# Mutating an antibody Fv against the PTEN2A C2 domain

The target is the C2 tensin-type domain of PTEN2A, a lipid and protein-tyrosine phosphatase from Arabidopsis thaliana.

Target sequence: GRRCMLRGFRLHRCPYWIRPSITISDHNGVLFTTKKHPRTKDLSPEDFWFSAPKKGVMVFALPGEPGLTELAGDFKIQFHDRQGDFYCWLNTTMMENRVILKTSELDGFDKRKLPSPGFMVEVVLADI

Starting Fv: VH: QVQLQESGAGLVKPSETLSLTCGVAGGSMDFVPYSWIRQPPGKGLEWIGEIDDREETYYNPSLKSRVTISVDTSKSQFSLKLSSVTAADTAVYYCARESEEKGQLSGLGYWGQGTLVTVSS VL: DIQMTQSPSILSASVGDRVTITCRASQSIKKELAWYQQKPGKAPTLVIYDASKLHSGVPSRFSGTESGTEFTLTISSLQPDDFATYYCQQYEYDTDTFGQGTKLEIK

The site is mostly strands and loops. It combines basic residues (Arg7, Arg10, Lys54, Lys55, Arg98), nonpolar surfaces (Phe50, Pro53, Val59, Ala61, Val124) and a few acids (Glu46, Asp47, Glu122).

Binder residues are labelled HC (heavy chain) or LC (light chain) and numbered sequentially along each chain; unlabelled residues belong to the target. Each mutant is built on the template, the best design so far. All structures and binding effects here are computed, not measured.

## 1. HC E100Y and LC Y91D

HC Glu100 rests against Phe50, while LC Tyr91 grazes Lys54. The double mutant is predicted to bind less tightly than the template. It has no reliable placement on the target, so contacts cannot explain the loss.

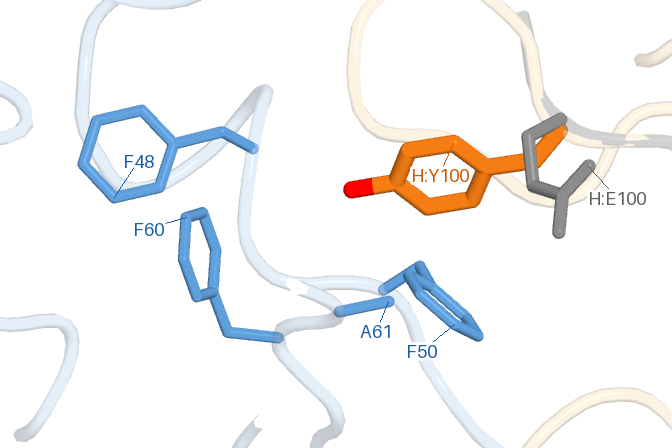
HC E100Y near Phe48, Phe50, Phe60 and Ala61, with the old binder overlaid on the new pose, the old side chain gray, the new one orange and target residues blue. Here and below, any dashes link polar atoms that lie close in one sampled model; the discussion ignores those that don't recur across predictions.

## 2. HC R54E and HC L105P

HC Arg54 lies against Arg10 and Arg98 despite their shared charge. HC Leu105 contacts Phe50, Ala52 and Pro53 and shares a backbone hydrogen bond with Ser51.

The predicted affinity falls far below the template's, and no dependable pose emerges. Proline lacks a backbone NH and could disrupt the Ser51 pairing, though the charge reversal may also contribute.

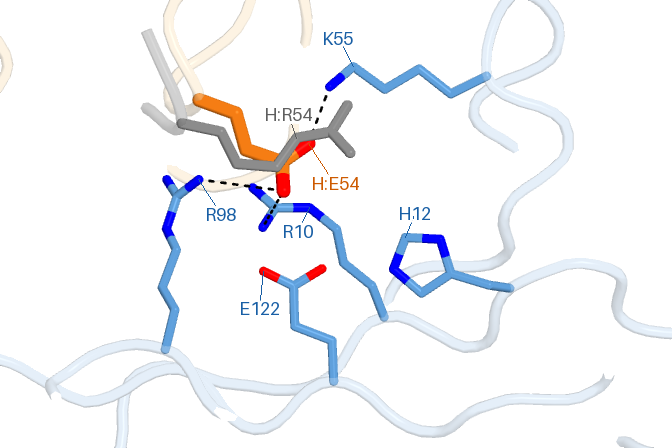
HC R54E with Arg10, Lys55, Arg98 and Glu122.

## 3. HC F31E and HC G103R

HC Phe31 sits among Arg7, Gly8, Phe9, Arg10, Val59, Ala61 and Val124. HC Gly103 pairs with the Ser51 backbone.

Relative to the template, modelled binding deteriorates sharply, leaving the pose uncertain. Burying a carboxylate in place of a well-packed ring is a plausible cause, but neither mutation is tested alone.

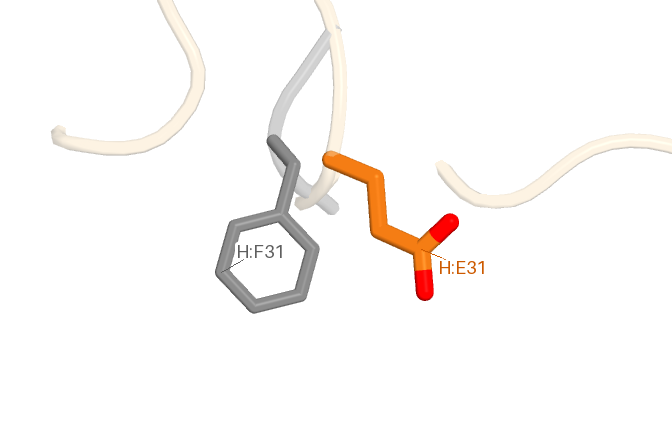
HC F31E, overlaid on the new pose, with no target residue in drawing range.

## 4. HC D52G

HC Asp52 forms a salt bridge with Arg10. With glycine in place, the binder is predicted to underperform the template by a wide margin. Its contacts are unresolved; glycine may remove useful charge beside a basic surface or make CDR-H2 too flexible.

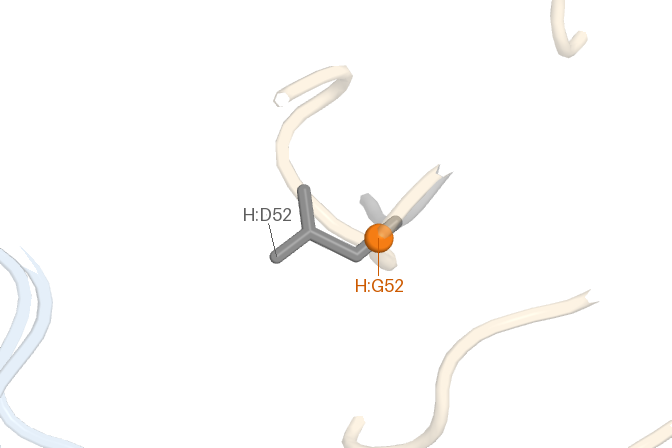
HC D52G, with no target residue near enough to draw.

## 5. HC V32I and HC P33M

HC Val32 brushes Phe50, and HC Pro33 has no consistent target contact. This mutant is expected to bind about as tightly as the template and is not kept.

HC Ile32 makes no lasting contact, while HC Met33 meets Lys55. Elsewhere, HC Glu50 gains a salt bridge to Lys55 and HC Asp52 loses its bridge to Arg10. Gains and losses may cancel, which suggests that this bridge alone does not explain mutant 4.

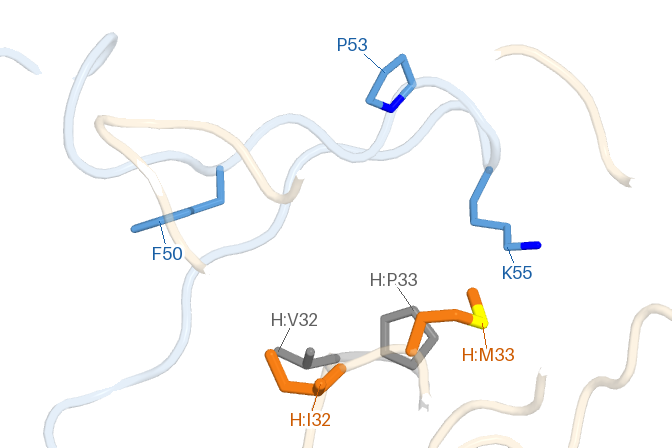
HC P33M and HC V32I with Phe50, Pro53 and Lys55.

## 6. LC Y93N

LC Tyr93 only skims Lys54. The computed affinity with asparagine roughly equals that of the template, which stays.

LC Asn93 makes a backbone hydrogen bond to Lys54, and HC Tyr58 replaces HC Glu50 in packing against that lysine. The contacts appear to be redistributed without net benefit.

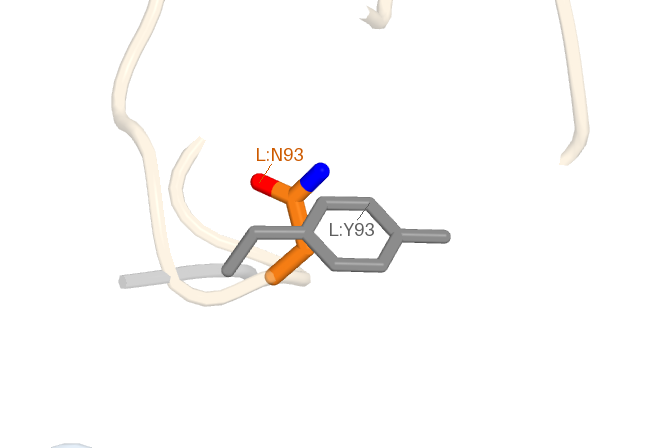
LC Y93N, with no target residue in drawing range.

## 7. HC D53E

HC Asp53 forms salt bridges with Arg10 and Arg98, plus a backbone hydrogen bond to Arg98. Against the template, predicted binding weakens slightly.

HC Glu53 retains only the Arg10 bridge. The charge is unchanged, so the extra methylene probably fits less well between the arginines.

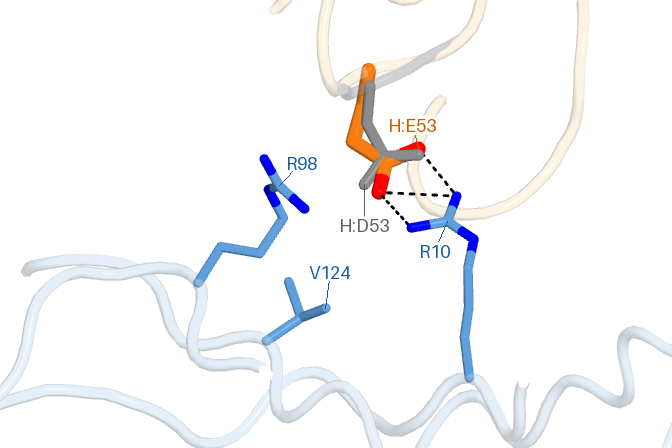
HC D53E with Arg10, Arg98 and Val124.

## 8. HC F31Y and LC Y93Q

HC Phe31 covers the patch around Val59, Ala61 and Val124, whereas LC Tyr93 hardly reaches Lys54. With both mutations, the binder is modelled to underperform the template badly.

No pose is well defined. Since LC position 93 tolerates asparagine, suspicion falls on the added hydroxyl at HC position 31, although this pair cannot establish that.

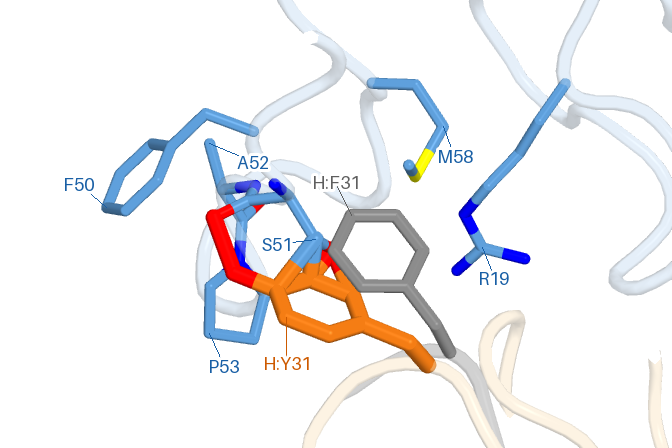
HC F31Y, overlaid on the new pose, near Phe50, Ser51, Ala52 and Pro53.

## 9. HC R54K and HC Q104Y

HC Arg54 leans on Arg10 and Arg98, and HC Gln104 lightly touches Phe50 and Ser51. The mutant is predicted to bind far less tightly than the template.

Its placement is unreliable. Lysine keeps the charge but lacks the flat guanidinium that can stack on other arginines; alternatively, tyrosine may crowd CDR-H3.

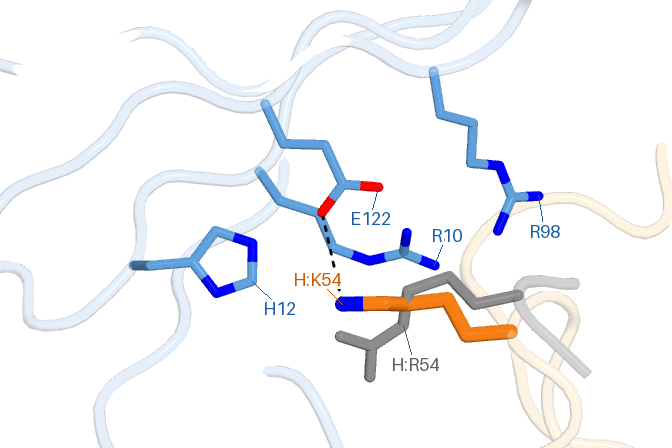
HC R54K with Arg10, His12, Arg98 and Glu122.

## 10. HC G103R and LC D94K

HC Gly103 and LC Asp94 make backbone hydrogen bonds to Ser51 and Lys54, respectively. The predicted affinity of this pair exceeds the template's, and both mutations carry forward.

HC Arg103 keeps the Ser51 bond and adds packing and a salt bridge with Asp47. LC Lys94 only grazes Lys54, and the bridge from HC Asp52 to Arg10 is lost. Reaching Asp47 may supply the gain, though it is not isolated. HC G103R is evidently tolerable here, which points toward HC F31E as the problem in mutant 3.

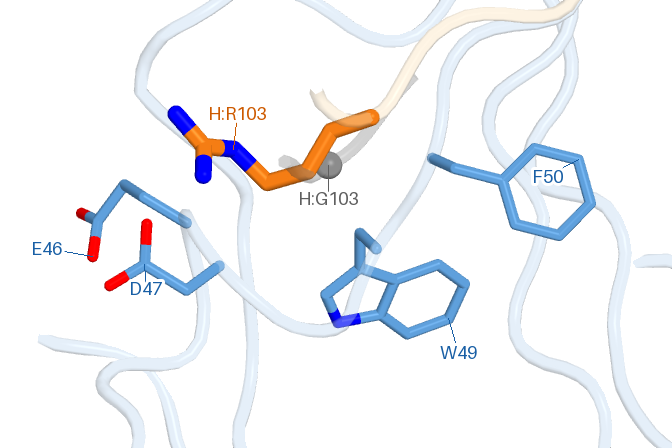
HC G103R with Glu46, Asp47, Trp49 and Phe50.

## 11. HC R54E and HC E56Y

In this template, HC Arg54 contacts Arg10 and Arg98 and forms a salt bridge with Glu122, while HC Glu56 pairs with Lys55. Computed binding deteriorates steeply.

No trustworthy pose results. An acid looks suited to these basic neighbours, yet both mutants carrying HC Glu54 fare poorly, hinting that arginine's packing outweighs its repulsion.

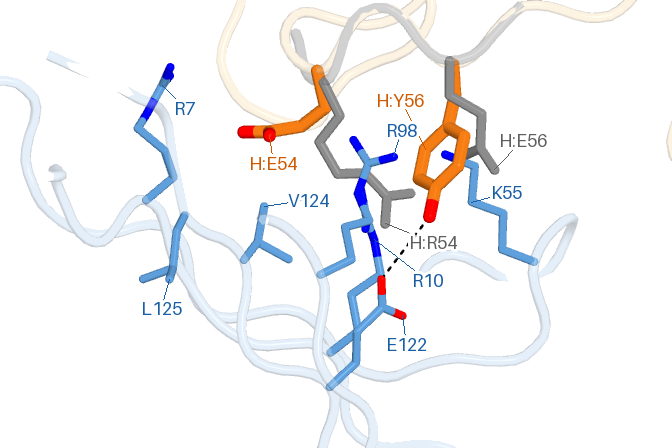
HC R54E and HC E56Y, overlaid on the new pose, near Arg10, Lys55, Arg98 and Glu122.

## 12. HC R54Q and HC R103Y

HC Arg54 engages Arg10, Arg98 and Glu122, and HC Arg103 holds Asp47 and Ser51. With both replaced, the binder is expected to underperform the template greatly.

The new contacts are uncertain. Neither replacement can form a salt bridge, so two parts of the interface may weaken together.

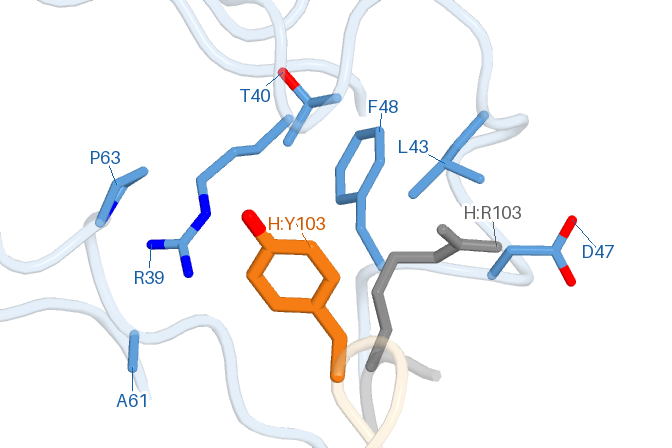
HC R103Y, overlaid on the new pose, near Leu43, Asp47 and Phe48.

## 13. LC E32Q

LC Glu32 has no persistent contact with the target. The glutamine mutant is predicted to bind slightly more tightly and becomes the template.

LC Gln32 just reaches Pro53, HC Tyr58 settles against Lys55, and HC Arg54 loses its Glu122 bridge. A neutral amide may sit more comfortably than a charge beside proline.

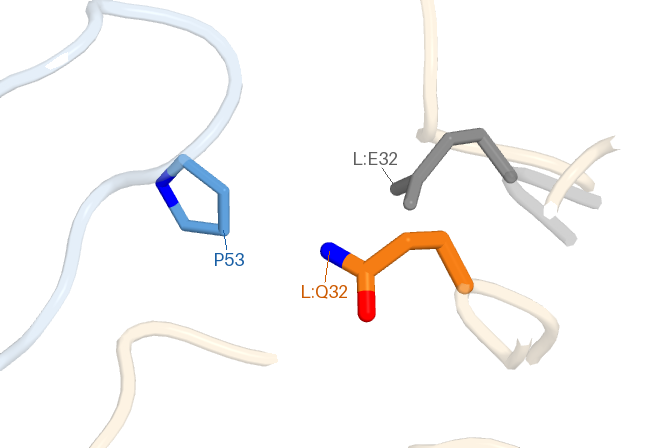
LC E32Q with Pro53.

## 14. HC F31Y and HC R54W

HC Phe31 spans the strands bearing Arg7, Val59 and Val124, and HC Arg54 lies against Arg10 and Arg98. The modelled affinity trails the template's by a large margin.

There is no convincing pose. Both replacements add bulk where space may be tight. This second setback with HC Tyr31 is again confounded by a partner mutation.

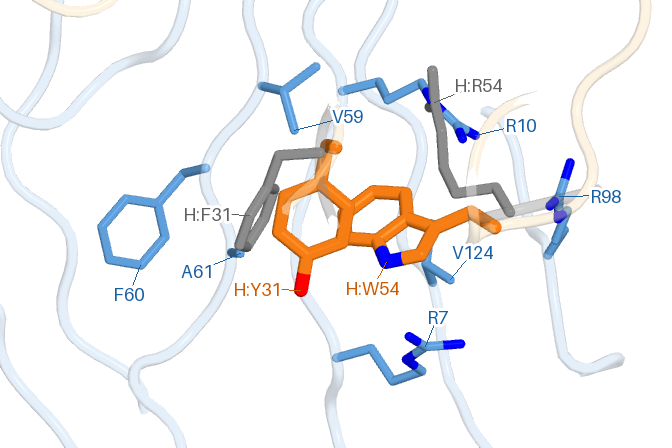
HC R54W and HC F31Y, overlaid on the new pose, near Arg7, Arg10, Val59 and Arg98.

## 15. LC K94Y

In the current template, LC Lys94 makes a backbone hydrogen bond to Lys54. With tyrosine, predicted binding worsens severely.

The pose is unresolved, so contacts offer no explanation. Aspartate and lysine both occur here in templates, which suggests trouble with the ring rather than a need for one particular charge.

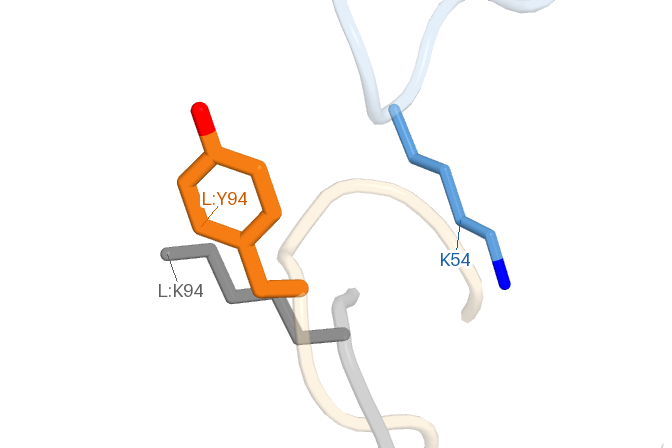
LC K94Y with Lys54.

## 16. HC P33D and LC Y91D

HC Pro33 brushes Lys55, and LC Tyr91 brushes Lys54. With both aspartates in place, the binder is predicted to outperform the template and replaces it.

HC Asp33 forms a salt bridge with Lys55, which HC Glu50 and HC Glu56 release. LC Asp91 remains marginal to Lys54, and HC Leu105 gains contact with Val59. Added negative charge near the lysines probably helps, whereas methionine at HC position 33 brings no net gain in mutant 5. The two aspartates' contributions cannot be separated.

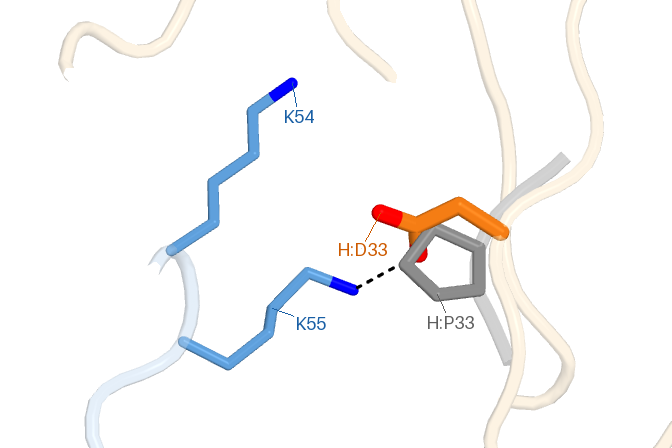
HC P33D with Lys54 and Lys55.

## 17. HC E100Y and LC Q32R

HC Glu100 contacts Phe50, and LC Gln32 now rests on Pro53. This mutant is computed to bind less tightly than the template.

HC Tyr100 still meets Phe50, and LC Arg32 touches Pro53 and Lys54, but HC Leu105 loses Phe50 and Val59. Disturbed leucine packing or positive charge beside Lys54 could be responsible.

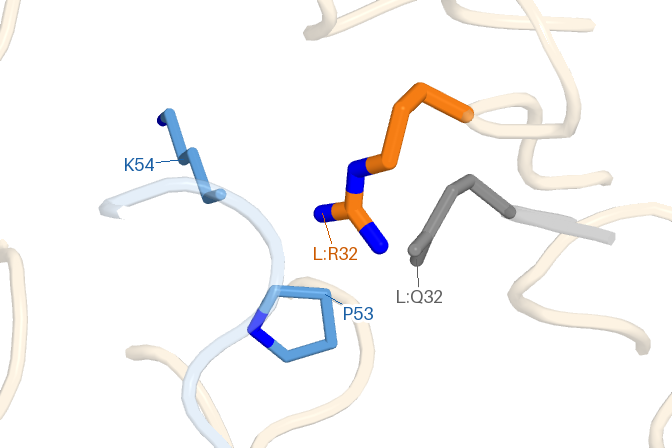
LC Q32R with Pro53 and Lys54.

## 18. HC R54Q and HC Q104M

HC Arg54 presses against Arg10 and Arg98, and HC Gln104 against Pro53. The expected affinity of this pair trails that of the template, which stays.

HC Gln54 keeps both contacts and hydrogen-bonds to Arg98 and Glu122, while HC Met104 stays on Pro53. However, CDR-H3 loses contacts with Glu46, Phe50 and Val59, which may outweigh the new bonds.

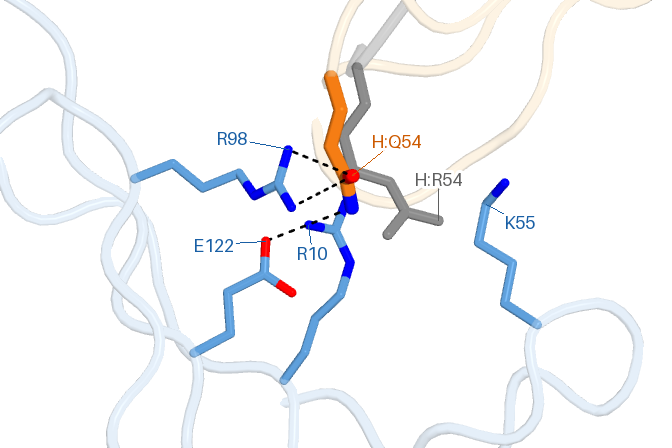
HC R54Q with Arg10, Lys55, Arg98 and Glu122.

## The final design and what the target wants

The best design is mutant 16, carrying HC P33D, HC G103R, LC E32Q, LC Y91D and LC D94K. Its predicted binding is far better than the starting Fv's, with moderate confidence in the modelled interface.

Final sequence: VH: QVQLQESGAGLVKPSETLSLTCGVAGGSMDFVDYSWIRQPPGKGLEWIGEIDDREETYYNPSLKSRVTISVDTSKSQFSLKLSSVTAADTAVYYCARESEEKRQLSGLGYWGQGTLVTVSS VL: DIQMTQSPSILSASVGDRVTITCRASQSIKKQLAWYQQKPGKAPTLVIYDASKLHSGVPSRFSGTESGTEFTLTISSLQPDDFATYYCQQDEYKTDTFGQGTKLEIK

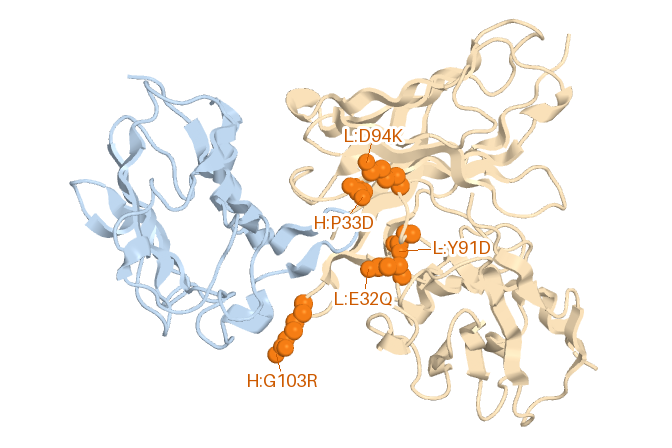
The final complex, with the target pale blue, the binder pale orange and side chains that differ from the start as orange spheres.

The predictions favor two hydrophobic anchors: HC Phe31 against Val59, Ala61 and Val124, and HC Leu105 against Phe50 and Val59. Around them, they favor acids facing the basic residues: HC Asp30 for Arg7, HC Asp53 for Arg10, HC Asp33 and HC Asp52 for Lys55, and HC Glu50 and LC Asp96 for Lys54.

They also favor arginine at HC position 103 to reach Asp47, a CDR-H3 backbone free to pair with Ser51, and neutral glutamine at LC position 32 beside Pro53. HC Arg54 appears worth keeping despite its positive neighbours, since every mutant replacing it fares worse, although each carries a second mutation.

The clearest predicted liabilities are glycine at HC position 52 and tyrosine at LC position 94, with a mild cost for lengthening HC Asp53. Paired mutations argue more tentatively against polar groups at HC position 31, tyrosine at HC position 100 and proline at HC position 105.